Side-chain swaps in a nanobody modelled against archaeal CutA

A tyrosine in a surface loop, flanked by a proline and an aspartate, was the landmark of this site on the archaeal divalent-cation tolerance protein CutA. That short stretch offered a binder rings to lie against, a negative charge and backbone groups open to hydrogen bonding.

Target sequence: MYNIAVVTTTLPGNLSDNDVMKFRSSPIEQGLCACSQSQRIDSSYMWKGELQHDAEWSITLKTTLSKLEHLITYLDEAHPYDVPQIVYNKETTTQAYYSWMLETLVD

Starting nanobody (VHH) sequence: EVQLVESGGGVVQPGGSLRLSCAASGFTKRPLILYWYRQAAGIERELIASISFFGTKNYVDSVKGRFTISRDNSENTMYLQMNSLRAEDTGLYYCAALSTRLGGQEYTYWGQGTLVTVSS

Structure prediction before any mutation:
């Protein structure tokens, strides 16, 4: 089984493309994840008893299971939200992608 | 509680320089965007510069090349370096902060302003 960690977080929608690029690039530069992607989304959520609707960015980051806890810690510290969404799970991938990821994330 | 306190305003001759400071306190995390606005007598408040949480800077055309916004993360202070000042730069300068929470709920906080007078 070729298992990796996939982490999803969000960013405020009024951040520029450059801001989001800096956020998604930094954990790669630090060797905490191999790949990250961003896309604009619309979000709905409850806040203080009222339904809210906002534009946001969704950020997906892929890393090894061994790096997962360090990545989560980094994201929590670097995040502009007080209580950021940080959701993660284990995913199965192909041998080629898994091998590339291991080579990319050499300790 | 959130507070923004401006300082560094004063009287300066045309062509001179001033550096404004905005000290921010009471935020749990750094504001998402920090702004400088200015207000001349009888005119609506004008956004002149901003700096994002990640360091992206923006300026209105009238100040580009003359003003530089920056922030000191260790002191939680924003600065506006104003060079080559002109009479048209006279006004009350405000800092403002956009704070956000999970899901993008936004609050804007304002300082009291600091006066800049450019006179010959």
């Amino acid at each position: 089984m070729y298992n990796i960690a996939v982490v999803t977080t969000t960013l405020p929608g009024n951040l520029s493309d450059n801001d989001v690029m800096k956020f998604r690039s930094s954990p790669i530069e630090q060797g905490l994840c191999a790949c990250s992607q961003s896309q604009r989304i619309d979000s709905s959520y409850m806040w203080k008893g009222e339904l809210q609707h906002d534009a946001e960015w969704s950020i997906t980051l892929k890393t090894t299971l061994s790096k997962l806890e360090h990545l989560i810690t980094y994201l929590d510290e670097a995040h502009p939200y007080d209580v950021p969404q940080i959701v993660y799970n284990k995913e199965t991938t192909t041998q080629a992608y898994y091998s590339w990821m291991l080579e990319t994330l050499v300790d | 509680e959130v507070q923004l306190v401006e300082s560094g305003g004063g009287v300066v001759q045309p062509g001179g320089s001033l550096r404004l400071s905005c000290a921010a306190s009471g935020f749990t995390k750094r504001p998402l965007i920090l702004y400088w606005y200015r207000q001349a007598a009888g005119i609506e408040r004008e956004l002149i510069a901003s700096i994002s949480f990640f360091g992206t800077k923006n300026y209105v055309d009238s100040v580009k090349g003359r003003f530089t916004i920056s922030r000191d993360n260790s002191e939680n202070t924003m600065y506006l370096q104003m060079n080559s000042l002109r009479a048209e730069d006279t006004g009350l300068y405000y800092c403002a902060a956009l704070s956000t929470r999970l899901g993008g709920q936004e609050y804007t906080y304002w300082g009291q302003g600091t006066l800049v007078t450019v006179s010959s």

All structures and binding outcomes here came from computation, and none was measured. Residues are numbered sequentially along each chain, without an antibody scheme.

In the starting model, the binder's first recognition loop, CDR1, used T28 to hydrogen-bond to target D82, K29 to reach the target backbone around Y81, and L32 to cover target P12 and L15. In CDR2, F53 and F54 lay against target P80 and nearby residues, while S52 and T56 hydrogen-bonded to target D19. CDR3 set T100 and L102 against target Y81. Each trial applied one or two swaps to the best design so far, called the parent.

Trial 1, F54K+L102F, was predicted to impair binding. Binder F54 had rested on target L15, D19, F23 and P80, and binder L102 on target Y81. The variant could not be placed reliably, so its contacts were unknown. A charged lysine may have suited the mostly nonpolar patch poorly, but its effect could not be separated from that of L102F.

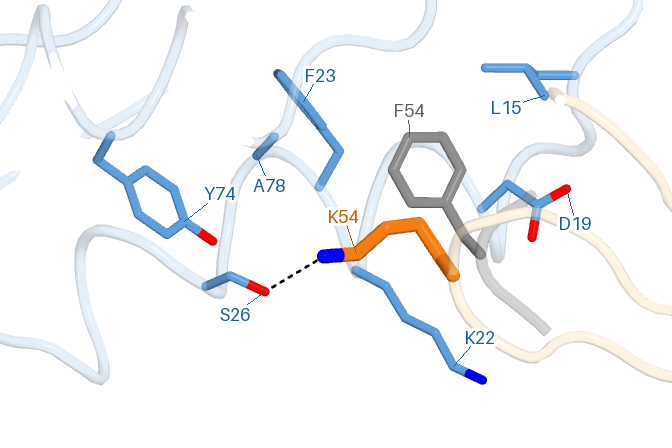
F54K near target L15, D19 and F23, with the old side chain gray, the new one orange and target residues blue, as in all close-ups. Dashes in these pictures mark polar contacts in a single prediction; the text counts only contacts that most of the models share.

Trial 2, T100F+R101E, ranked about level with the parent. The new phenylalanine kept threonine's contact with target Y81 and added target P12. Binder R101 had only grazed target Y81, whereas glutamate formed a salt bridge with target K48. These plausible new contacts brought no net predicted gain, and the swaps were not kept.

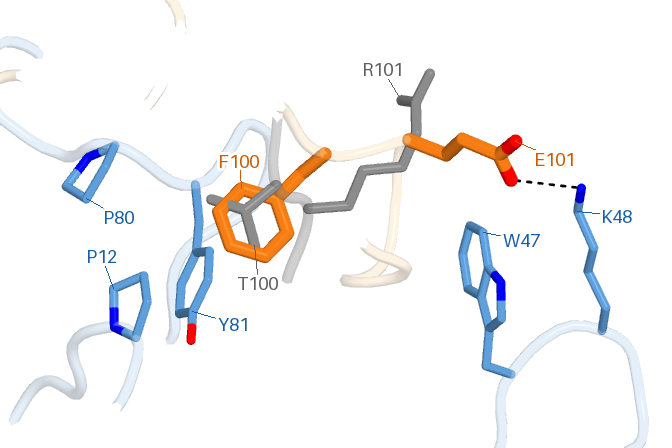
T100F+R101E near target P12, K48 and Y81, with the old binder superimposed on the new pose.

In trial 3, G55Q decreased predicted affinity. Binder G55 had made only glancing contact with target K22, and the variant had no dependable pose, so contacts did not explain the loss. Glycine can adopt backbone angles that other residues resist, and CDR2 may have needed that freedom.

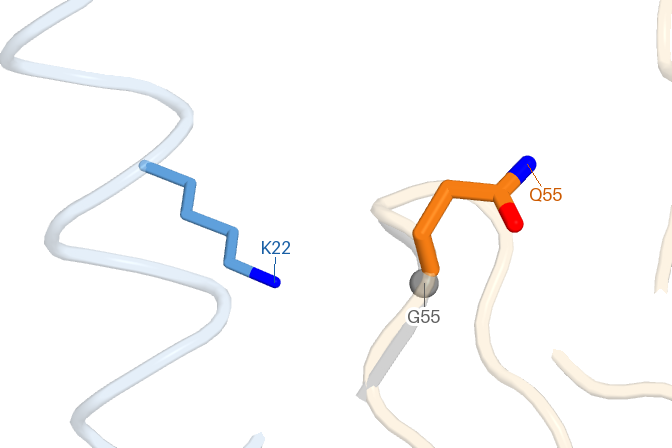
G55Q beside target K22.

Trial 4, K29L+F54P, ranked worse, and its position on the target was uncertain. Binder K29 had hydrogen-bonded to the backbone of target D76, H79 and Y81, which a leucine side chain cannot do. Proline at binder position 54 removed the ring that lay on target L15 and F23, and it would also constrain the loop. Either swap could have been responsible.

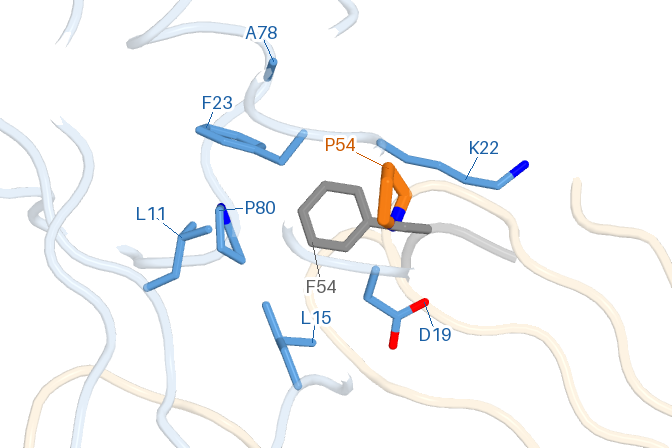
F54P among target L15, D19, F23 and P80.

Trial 5, K29R+L102I, was predicted to be harmful. No trustworthy pose showed what became of the binder's K29 hydrogen bonds or its L102 contact with target Y81. Arginine keeps the charge but has a broader, flat tip, and isoleucine branches closer to the backbone than leucine. Shape may therefore have mattered at one or both positions.

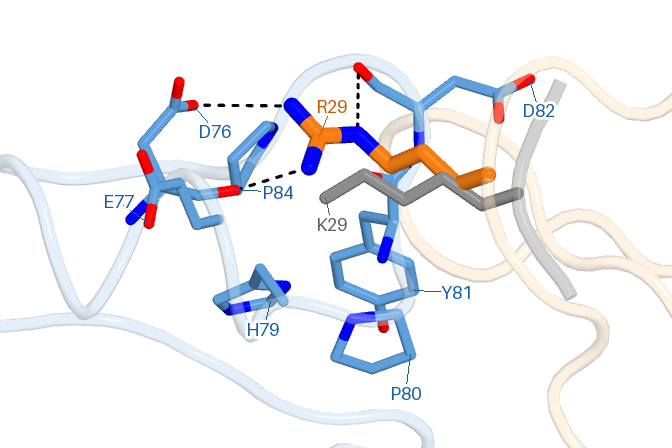
K29R near target D76, H79, Y81 and D82.

In trial 6, F54V+R101Y increased predicted affinity. Valine at binder position 54 touched target D19, K22 and F23, giving up L15 and P80, while neighbouring binder F53 gained target L15 and F23. Where binder R101 had skimmed target Y81, tyrosine lay against target W47, D82 and V83 and paired its backbone with those of D82 and V83. Binder K29 gained a salt bridge to target D76, but lost its bond to H79 and its packing against Y81 and D82.

The smaller valine may have made room for F53, and the tyrosine may have given the target's tryptophan a suitable aromatic partner. Neither swap was tested alone, and both passed into the new parent.

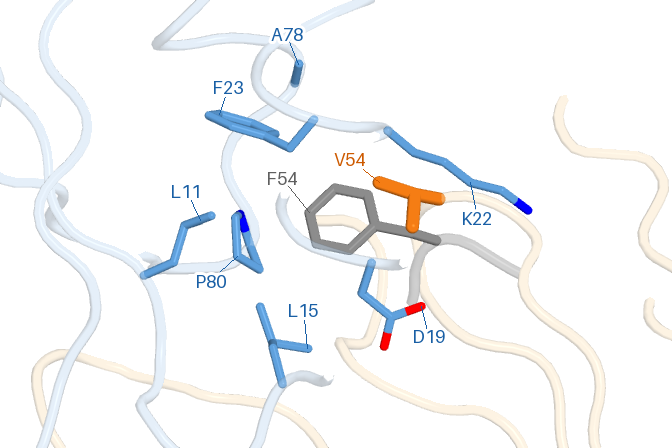
F54V among target L15, D19, K22 and F23.

Trial 7, K29L+G55K, ranked far worse and yielded no reliable pose. Leucine could supply neither the salt bridge from binder K29 to target D76 nor its hydrogen bonds to the target backbone. Lysine at binder position 55 replaced a flexible glycine and may have brought a like charge close to target K22. The share of each swap remained unknown.

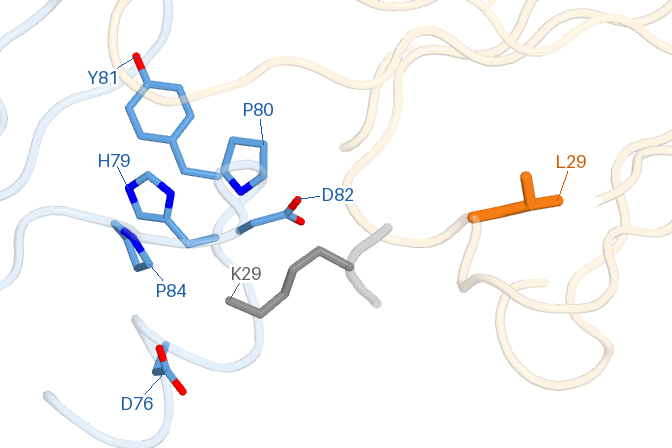
K29L near target D76, Y81 and D82, with the variant superimposed on the parent's pose.

Trial 8, R30I+Q105K, was predicted to impair binding. Binder R30 had hardly reached target P80, and isoleucine found no lasting contact. Binder Q105 had hydrogen-bonded to target Y45 and W47, whereas lysine retained only the packing against W47. Despite some new contacts elsewhere, binder K29 also lost its salt bridge to target D76. Glutamine's amide, which both donates and accepts hydrogen bonds, may have fitted these polar aromatic residues better, although R30I could have contributed.

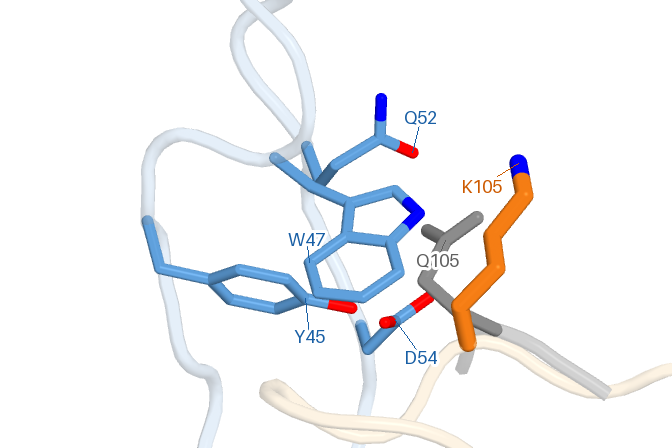
Q105K near target Y45, W47, Q52 and D54.

Trial 9, S99R, ranked better. Binder S99 had made no consistent contact, but the longer, positive arginine formed a salt bridge with target D82. Hydrogen bonds from binder K29 to target Y81 and from binder E106 to target N14 disappeared. As the only swap, S99R accounted for the gain, most likely through the new charge pair, and it was carried forward.

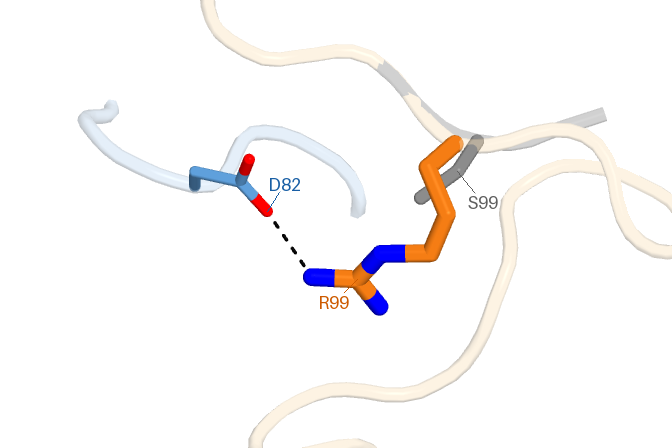
S99R beside target D82.

Trial 10, R99K+G104S, was predicted to improve binding. Lysine preserved the salt bridge to target D82 and added a hydrogen bond to the backbone of target P80. The backbone of binder G104 had bonded to target Y45 and D54; serine kept the D54 bond and engaged the same residue with its hydroxyl.

Binder K29 also gained bonds to the backbone of target Y81 and D82, while binder T100 and Y101 lost their backbone pairing with the target. The new polar contacts apparently outweighed that loss, though neither swap could be credited alone. Both joined the parent.

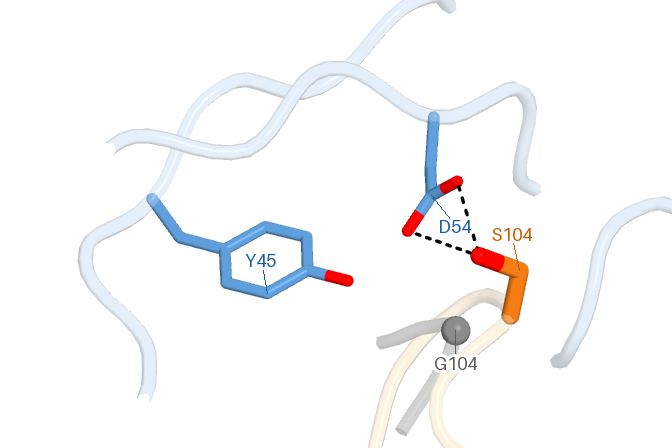
G104S near target Y45 and D54.

In trial 11, V54Y+T100I sharply decreased predicted affinity. Tyrosine touched the same target residues as valine, but binder F53 lost target L15 and F23. F53 had also lacked those contacts when position 54 was phenylalanine, suggesting that adjacent rings competed for room. Isoleucine at binder position 100 kept target Y81 and gained a backbone bond to D82, but lost P12. Binder T28 also lost its bond to target D82, so crowding was only one possible cause.

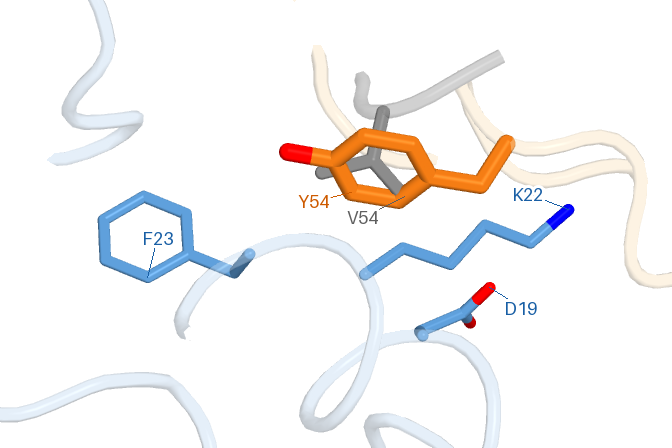
V54Y beside target D19, K22 and F23.

Trial 12, K29G+Y101L, was predicted to be very harmful. Glycine erased the binder lysine's salt bridge to target D76 and its bonds to the target backbone, leaving a faint touch on E77. Binder T28 and L32 lost contacts too. Leucine at binder position 101 still lay against target W47 and added a backbone bond to D82. This pattern pointed to a loosened CDR1, without clearing Y101L.

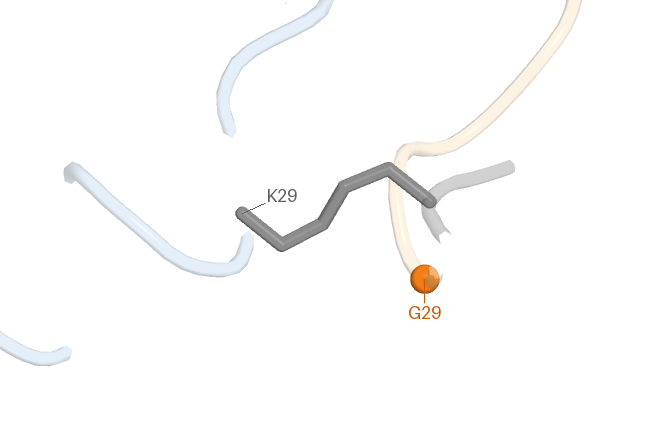
K29G with the old binder superimposed on the new pose and no target residue near enough to draw.

Trial 13, G103L+S104H, ranked far below the parent. Binder G103 had bonded through its backbone to target Y81, whereas leucine leaned on target Y45 and E56. Histidine touched target D54 without serine's hydrogen bonds. Nearby, binder L102 lost its bond to target Y45 and its packing against Y81. The added bulk probably disturbed a closely fitted part of CDR3.

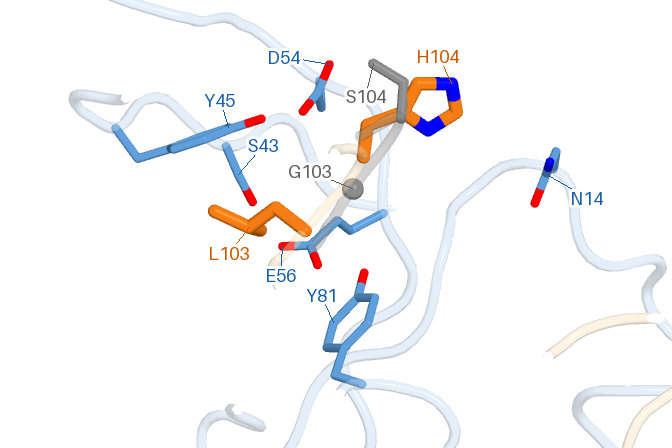
G103L+S104H near target Y45, D54, E56 and Y81.

In trial 14, K29S caused a large decrease in predicted affinity. The nanobody shifted, and serine lay by target Y45, Q52 and D54 instead of lysine's partners D76, Y81 and D82. In CDR3, binder Y101 lost target W47, and binder L102 lost target Y81. This lone swap isolated the importance of K29, whose long, amine-tipped side chain seemed to set the orientation of the whole binder.

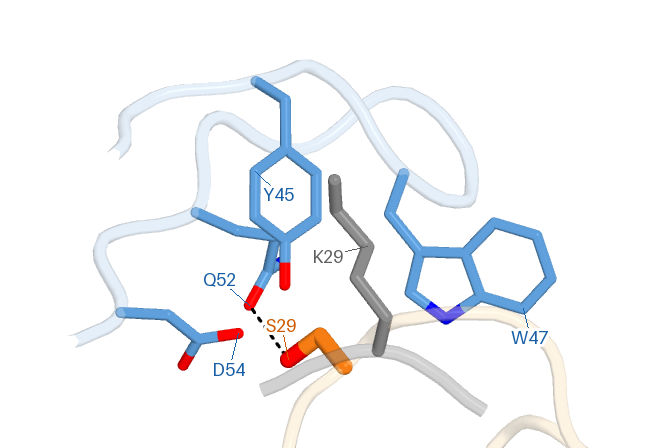
K29S near target Y45, Q52 and D54, with the old binder superimposed on the new pose.

Trial 15, G103S, ranked worse. Serine retained glycine's backbone bond to target Y81, touched target Y45 and hydrogen-bonded to target D54. Yet, as in trial 13, binder T100 lost target P12, and binder L102 lost its bond to target Y45 and its contact with Y81. Even a small side chain here appeared to rearrange the loop at its neighbours' expense, and renewed backbone pairing with target D82 and V83 did not compensate.

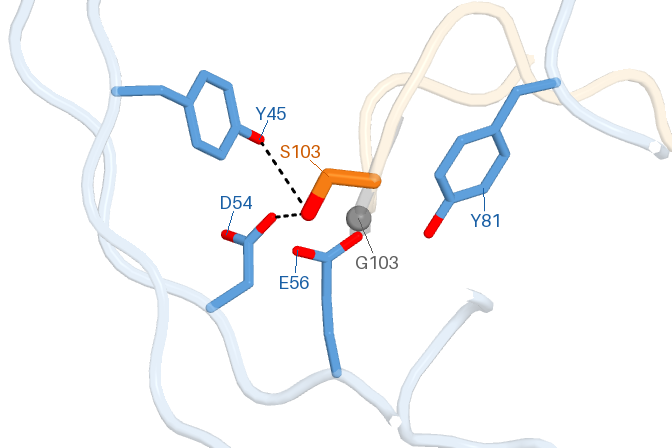
G103S near target Y45, D54, E56 and Y81.

Trial 16, T28I+T100V, was predicted to impair binding severely. Binder T28 had hydrogen-bonded to target D82, while isoleucine found no stable partner. Valine at binder position 100 kept target Y81 and gained a backbone bond to D82, but lost P12. The pose moved, and binder K29 lost its salt bridge to target D76. Each swap removed a hydroxyl, and either loss may have unsettled the fit.

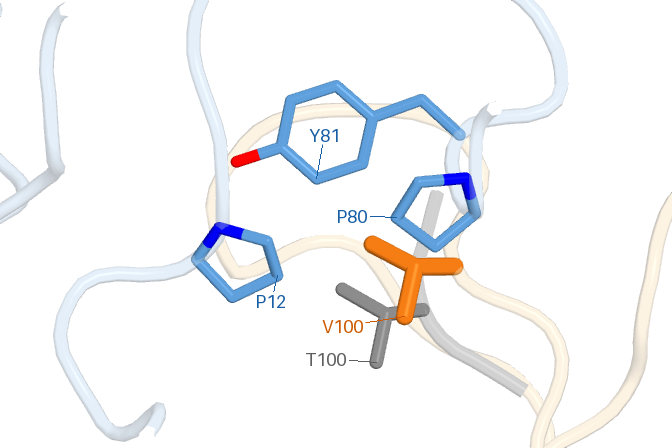
T100V near target P12, P80 and Y81.

Trial 17, L32F+F53D, ranked far worse, with no credible placement on the target. Binder L32 had covered target P12, L15 and P80, and binder F53 had covered target L11, L15, F23 and P80. Burying an aspartate on this nonpolar surface would be costly, and a larger residue at position 32 may have crowded it. The two effects were not separated.

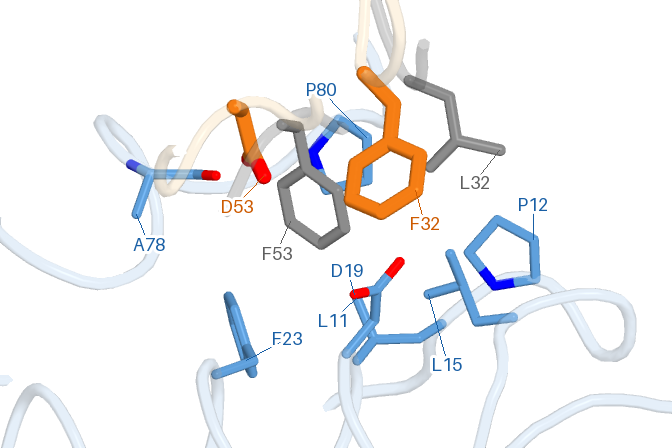
L32F+F53D near target L11, P12, L15, F23 and P80, with the variant superimposed on the parent's pose.

The best design overall came from trial 10 and carried F54V+S99K+R101Y+G104S relative to the start. It ranked far better than the starting nanobody, and its interface was predicted with moderate confidence.

Final nanobody sequence: EVQLVESGGGVVQPGGSLRLSCAASGFTKRPLILYWYRQAAGIERELIASISFVGTKNYVDSVKGRFTISRDNSENTMYLQMNSLRAEDTGLYYCAALKTYLGSQEYTYWGQGTLVTVSS

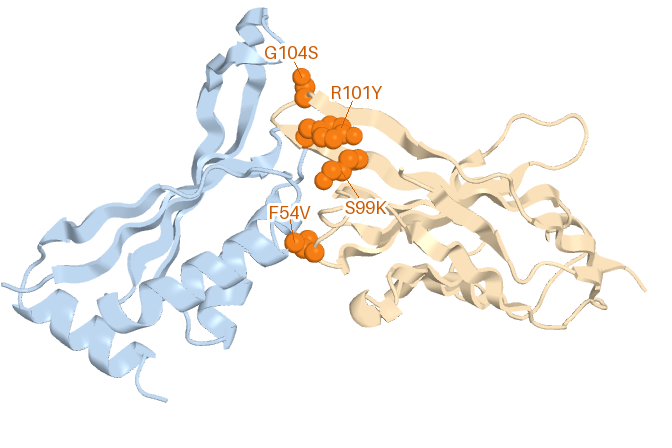
The final complex, with the target pale blue, the binder pale orange and side chains that differ from the start shown as orange spheres.

Against this target, the predictions favored positive side chains able to reach its aspartates. Lysine at binder position 29 engaged target D76 and the nearby backbone, while lysine or arginine at binder position 99 paired with target D82. Single swaps supported the importance of both positions. Over the target's nonpolar patch, the favored binder had leucine at 32, phenylalanine at 53 and a compact valine at 54. Around target Y45, W47 and Y81, it offered tyrosine at 101, leucine at 102 and glutamine at 105. It also kept threonines at 28 and 100 and presented a serine at 104 to target D54. These latter preferences rested on paired swaps and were less certain.

The predictions disfavored replacing binder K29 or adding side chains at binder G55 and G103. More tentatively, they disfavored charge on the nonpolar patch and bulk at binder positions 54 and 104. Extra contacts, including backbone pairing with target D82, brought no predicted benefit when they came at the cost of the packing made by binder L32, F53 or L102.